Biochemist: A methionine lies among the helices of this site, with aromatic and charged side chains nearby. The target is a ferritin/DPS domain-containing protein from Pseudomonadota, and the binder is a nanobody.

The target sequence is: MSKIQVLKTLHATLKSFTFEMQKYHWMIKGKGFYELHKAFEGLYNWGFEQEDEIAERLLIIGDKPLLNLTEVMQLNQINVLPENELTEANMINNLKNSFDVFLNLARQGLELCENDVGTDSLLSDFIADVEKQAWMLKAYLA

The starting nanobody is: QVQLQESGGGLVQAGGSLRLSCAASGSTRRIYFMGWYRQAPGKQREFVAISFNGFLFYAGSVKGRFTISRDNAKNTVYLQMNSLEPEDTAVYYCNVFLRARDYWGQGTQVTVSA

Here is the predicted structure of the unmutated complex.
Amino acid sequence: MSKIQVLKTLHATLKSFTFEMQKYHWMIKGKGFYELHKAFEGLYNWGFEQEDEIAERLLIIGDKPLLNLTEVMQLNQINVLPENELTEANMINNLKNSFDVFLNLARQGLELCENDVGTDSLLSDFIADVEKQAWMLKAYLA
Amino acid sequence: QVQLQESGGGLVQAGGSLRLSCAASGSTRRIYFMGWYRQAPGKQREFVAISFNGFLFYAGSVKGRFTISRDNAKNTVYLQMNSLEPEDTAVYYCNVFLRARDYWGQGTQVTVSA
């Protein structure tokens, strides 16, 4: 993949993630409701900010972000859970797997930056944020 | 450019309670990671608690006794410390993680007498 293809794939994947976290925010039930309801809201707000960062970077380097939902669905790399699988356990497992998808994509993109220090910096910051979230989530679940 | 202002430390007897607070300012970005660390004399700084996207996580040594909470409108994190023991004596530091950088408060002394 090219650097541009990675950024567009990240944009699609982040938009899909943001909506997925909103679904979890709306639909979470049971013992973990109070904490997880807030956590999924924090995650979709984080996702919105990351979408904006990626979209604006694409514009800055002379390309375009994704402008239609068909492309988002086609390029998305995370699992989208159907309604009948929206349990706490499945939501948390998909969140964990989604962080791994983000790291794999961003690390691939990082190898393709060459002298593009701006994209390198953005992807490096994104990787650090996701690594910290994944570590905290693992610790939370231990 | 995040600035952290801590308050609430002090001297307390074992079994007592204290509440720490820390207000963050100077960021135009939403802050997702706010927490507390502590450092006793001659020891390394150690993790106490963190609020991360609404998840609450505690070090094993304080779980059940300490409660972290957060007021997102004020970008303020709190640490309610109950059932304090002399081993909790330390300088407590507020922490924010933002854009791959840790920001630290000045620290507030908590001293627990026997």

How should I read the results?

Structural biologist: Structures and binding outcomes alike are model predictions, so experiments might disagree. Numbering runs sequentially along each chain, without an antibody scheme. Each variant is compared with the current lead, initially the starting nanobody.

Biochemist: Is Ala100→Ser, in CDR3, an upgrade for binding?

Structural biologist: No, it's predicted to be a sideways move. Alanine rests against the target's Asp125. The serine variant has no reliable pose, so I can't say what its hydroxyl does. Alanine stays.

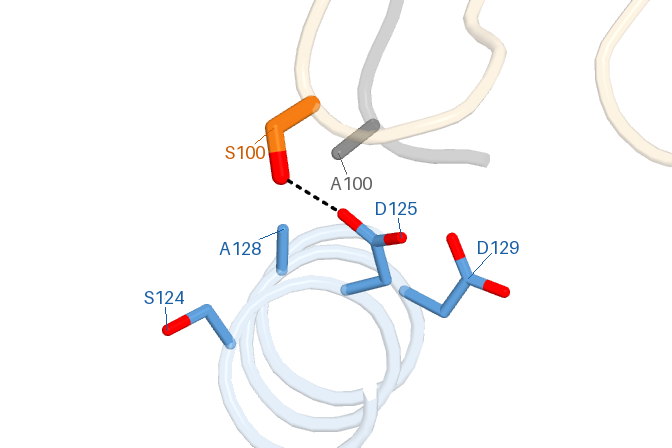
Ala100→Ser near target Asp125, Ala128 and Asp129, with the old side chain gray, the new one orange and target residues blue. Throughout, dashed lines are the polar contacts of just the one model drawn; only those that persist from model to model count as bonds in the text.

Biochemist: Would Asn53→Leu, in CDR2, make the nanobody bind any differently?

Structural biologist: Yes, more strongly, by prediction. Asparagine touches target Gly42 and Leu43, hydrogen-bonds to Gln133 and makes a backbone hydrogen bond with Ala39. Leucine gives up those bonds and packs against Gly42, Leu43 and Gln133, suggesting that this patch suits a nonpolar side chain. This becomes the current lead.

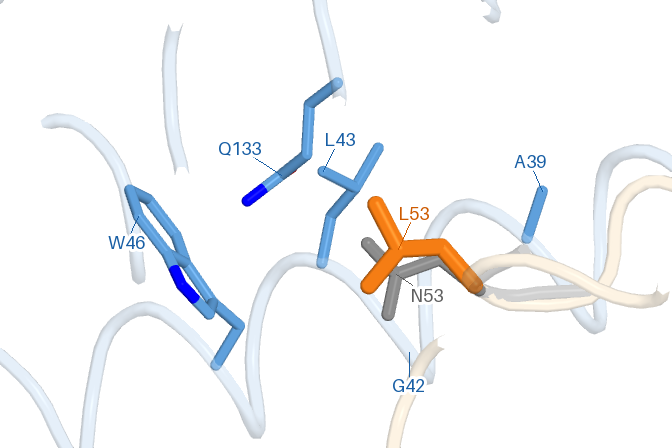
Asn53→Leu beside target Ala39, Gly42, Leu43 and Gln133.

Biochemist: Would Phe55→Leu, also in CDR2, disrupt binding?

Structural biologist: Yes, predicted binding suffers. The ring lies against target Leu36, Ala39, Leu137 and Tyr140. Leucine keeps Ala39 and Tyr140 and meets Glu35, but loses both target leucines. It probably fills this hydrophobic patch less well, and phenylalanine stays.

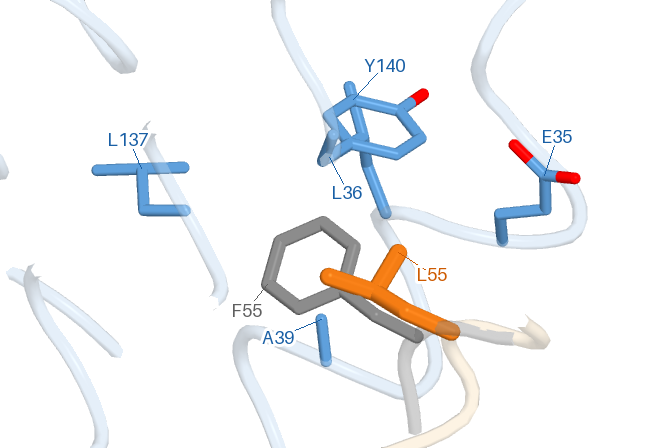
Phe55→Leu among target Glu35, Leu36, Ala39, Leu137 and Tyr140.

Biochemist: Is Gly54→Asp + Ala100→Gly an upgrade over the current lead?

Structural biologist: Yes, it's a predicted upgrade, and both are carried forward. In CDR2, Gly54 only grazes target Glu35, Lys38 and Ala39, whereas aspartate packs against the oppositely charged Lys38. In CDR3, alanine's packing on target Asp125 gives way to glycine's faint contact with Asp125, Ala128 and Asp129.

Elsewhere, binder Phe33 gains target Met136, and binder Phe52 gains target Gly42 and Leu43. The binder's Arg30, Tyr32 and Leu53 lose, respectively, packing on target Asn45, a hydrogen bond to Trp46's backbone and packing on Gly42. Neither mutation can take the credit alone.

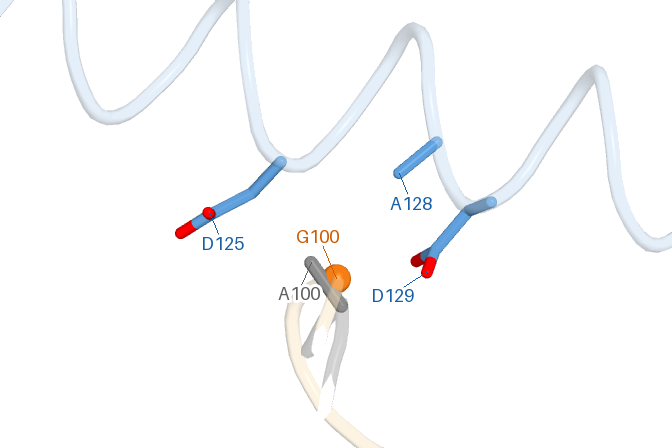
Ala100→Gly near target Asp125, Ala128 and Asp129.

Biochemist: Would the reversal, Leu53→Asn, change binding now?

Structural biologist: Yes, the nanobody is expected to bind more weakly. Leucine by now only brushes target Gly42 and Asn45, and asparagine brushes just Asn45. Binder Asp54 also loses its packing on target Lys38, so leucine may help by positioning the loop. It stays.

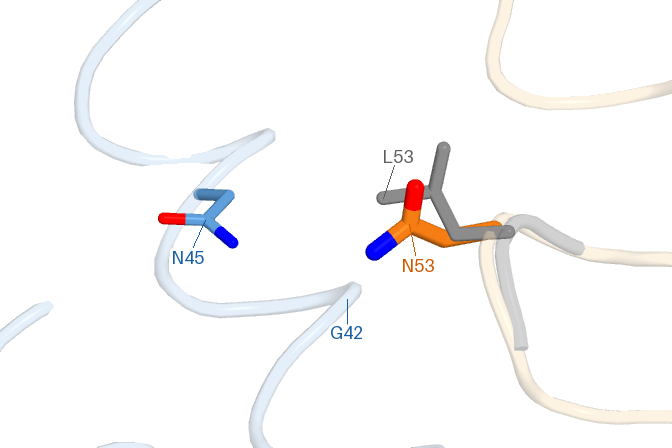
Leu53→Asn near target Gly42 and Asn45.

Biochemist: Would Tyr32→Trp, in CDR1, disrupt binding?

Structural biologist: No, modelled binding looks undisturbed. Either ring lies against target Asn45, Trp46 and Glu49 and hydrogen-bonds to Glu49. Tyrosine's bond to the Asn45 backbone goes, as does binder Phe55's contact with target Lys38. An aromatic hydrogen-bond donor seems sufficient, and the current lead keeps tyrosine.

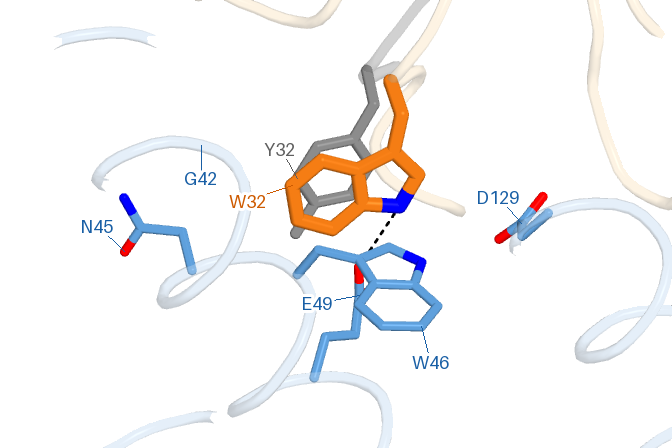
Tyr32→Trp beside target Asn45, Trp46 and Glu49.

Biochemist: Is Phe97→Leu, in CDR3, an upgrade?

Structural biologist: No, it's a large predicted downgrade. Phenylalanine sits against target Ala128 and Lys132, while the leucine variant can't be placed with confidence. A flat ring may cover alanine and lysine's hydrocarbon stretch better than a branched chain can. Phe97 stays.

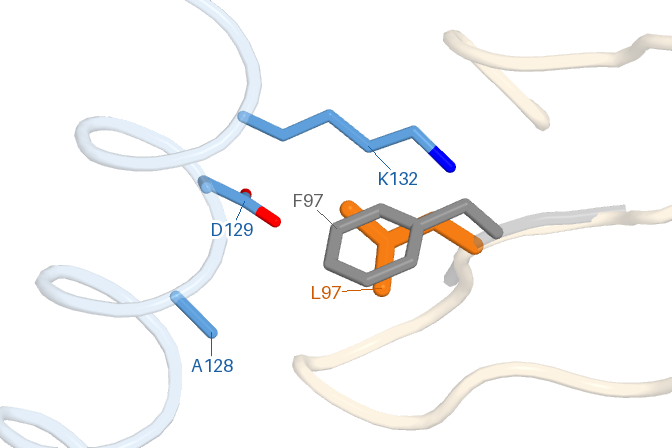
Phe97→Leu near target Ala128, Asp129 and Lys132.

Biochemist: Would Phe52→Thr, in CDR2, leave the nanobody binding any differently?

Structural biologist: Yes, far more weakly in the prediction, so it's dropped. The ring spans target Gly42 and Leu43 on one helix and Gln133 and Met136 on another. There's no trustworthy pose with threonine, but it is presumably too short and polar to bridge them.

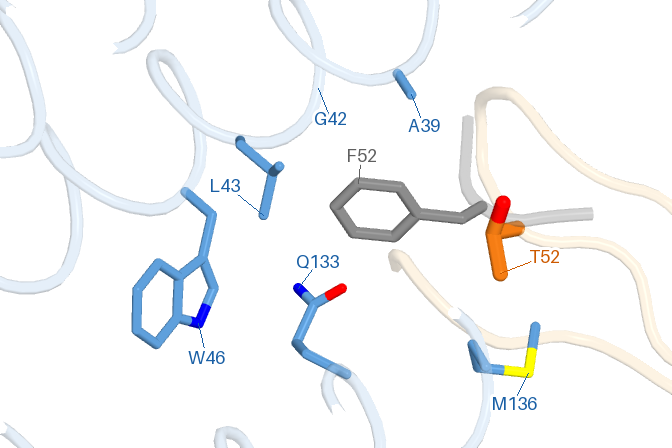
Phe52→Thr among target Gly42, Leu43, Gln133 and Met136.

Biochemist: Would Arg29→Lys, in CDR1, disrupt binding?

Structural biologist: No, predicted binding holds steady. Both form a salt bridge with target Glu53, so either positive side chain appears to serve. The current lead retains arginine.

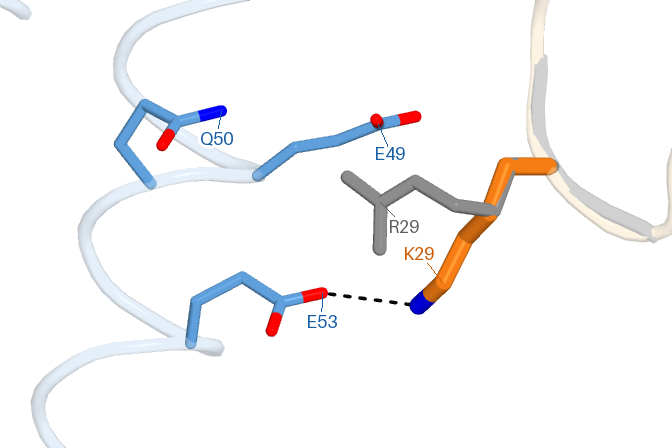
Arg29→Lys near target Glu49, Gln50 and Glu53.

Biochemist: Is Phe33→Ser, in the same loop, an upgrade?

Structural biologist: No, it's computed to be a steep downgrade. Phenylalanine covers target Lys132, Gln133 and Met136. The serine variant's placement is uncertain, though such a small polar group would likely leave that surface uncovered. Phe33 stays.

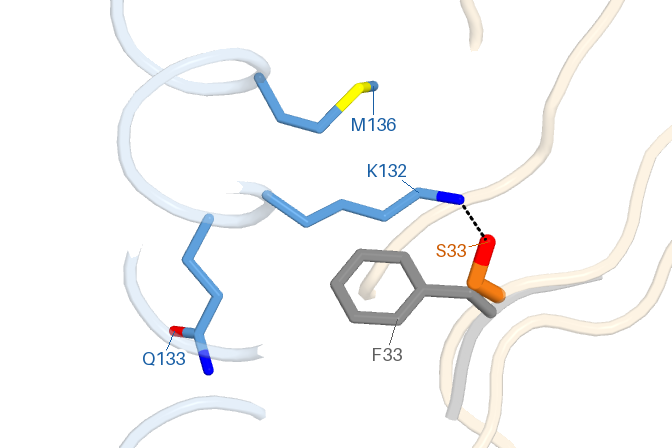
Phe33→Ser beside target Lys132, Gln133 and Met136.

Biochemist: Would Arg29→Gly + Ile50→Leu make any difference to binding?

Structural biologist: Yes, predicted binding is far weaker, and neither is kept. In the current lead, Arg29 pairs with target Glu53, while Ile50 in CDR2 lightly touches target Lys132, Trp135 and Met136. The variant gives no dependable pose. Glycine can't form the salt bridge and leucine branches differently, but I can't separate their effects.

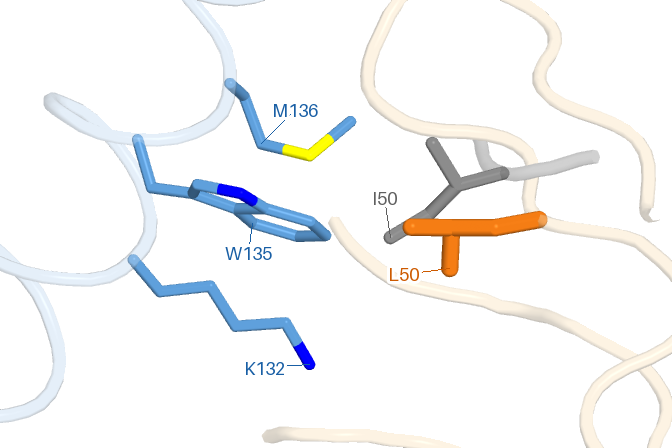
Ile50→Leu near target Lys132, Trp135 and Met136.

Biochemist: Would Tyr58→Ala, in CDR2, disrupt binding?

Structural biologist: No, it greatly enhances predicted binding, and this becomes the current lead. Neither residue makes steady contact with the target, so direct contacts don't explain it. However, binder Ile50 now packs against target Trp135, and binder Phe57 against target Met136. Removing the bulky ring may let those neighbors settle closer.

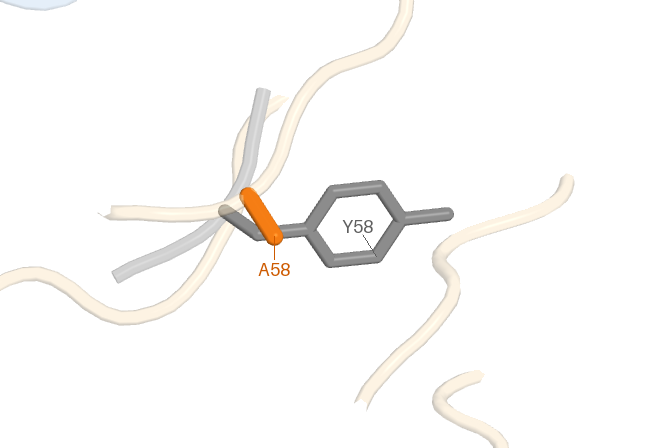
Tyr58→Ala, with no target residue close enough to be drawn.

Biochemist: Is Phe57→Leu, next door, an upgrade over that lead?

Structural biologist: No, the prediction is a sideways move. Both side chains contact target Met136, Ala139 and Tyr140, suggesting that hydrophobic bulk suffices without a ring. Binder Phe52 picks up target Trp46, while binder Phe55 loses target Lys38. Phe57 stays.

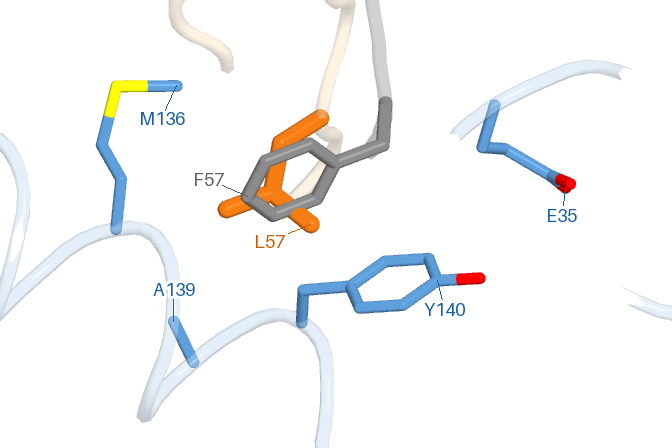
Phe57→Leu beside target Met136, Ala139 and Tyr140.

Biochemist: Would Arg30→Lys, in CDR1, have the nanobody binding any differently?

Structural biologist: No, essentially no differently, as modelled. Each only skims target Asn45 and Glu49, and the charge is preserved, which probably explains the tolerance. Arginine remains.

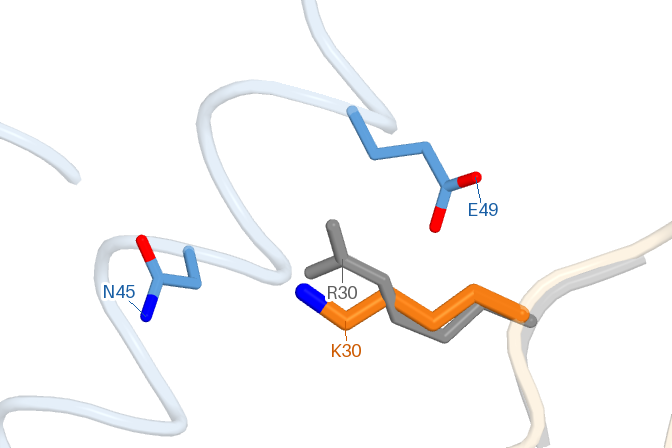
Arg30→Lys near target Asn45 and Glu49.

Biochemist: Would Phe52→Thr disrupt binding with the binder's Ala58 in place?

Structural biologist: Yes, predicted binding is again badly disrupted. This time there is a pose to read: of the ring's contacts with target Gly42, Leu43, Gln133 and Met136, threonine keeps only Met136. Binder Phe57 loses that methionine, and binder Asp54 comes near the like-charged target Glu41. That supports a bridging role for Phe52, which stays.

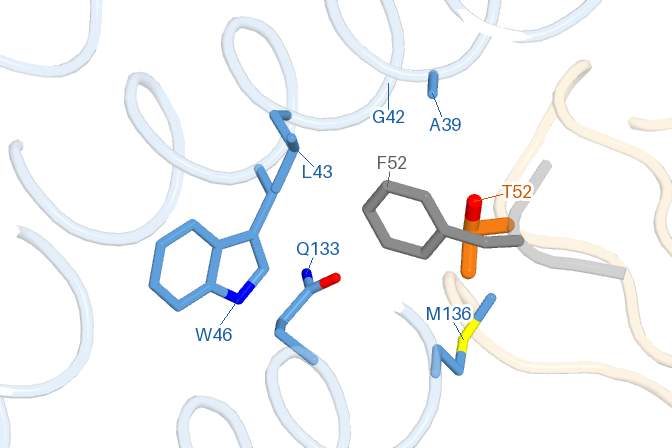
Phe52→Thr with target Gly42, Leu43, Trp46, Gln133 and Met136.

Biochemist: Which design comes out best overall?

Structural biologist: The one carrying Asn53→Leu + Gly54→Asp + Tyr58→Ala + Ala100→Gly. It's predicted to bind far better than the start, with a confidently modelled interface.

Its sequence is: QVQLQESGGGLVQAGGSLRLSCAASGSTRRIYFMGWYRQAPGKQREFVAISFLDFLFAAGSVKGRFTISRDNAKNTVYLQMNSLEPEDTAVYYCNVFLRGRDYWGQGTQVTVSA

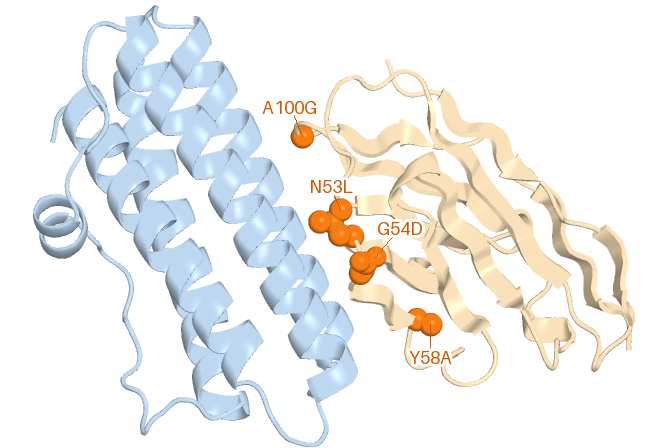
The whole final complex, with the target pale blue, the binder pale orange and side chains that differ from the start as orange spheres.

Biochemist: So what does this target want from a binder?

Structural biologist: The predictions favor aromatic cover across its helices. That means binder Phe33 and Phe52 around target Gln133 and Met136, binder Phe97 over target Ala128 and Lys132, and binder Phe55 by target Ala39 and Tyr140. Position 57 accepts phenylalanine or leucine, and position 32 accepts tyrosine or tryptophan bonding to target Glu49.

At the acidic edges, arginine or lysine at 29 pairs with target Glu53, and binder Arg99 pairs with target Asp125, though no variant tests that arginine. The predictions also prefer leucine to asparagine at 53 and alanine to tyrosine at 58, possibly for indirect reasons, and they favor the binder's Asp54 and Gly100 as a pair.

They argue against small polar residues at 33 or 52, leucine at 55 or 97, and glycine at 29 combined with leucine at 50.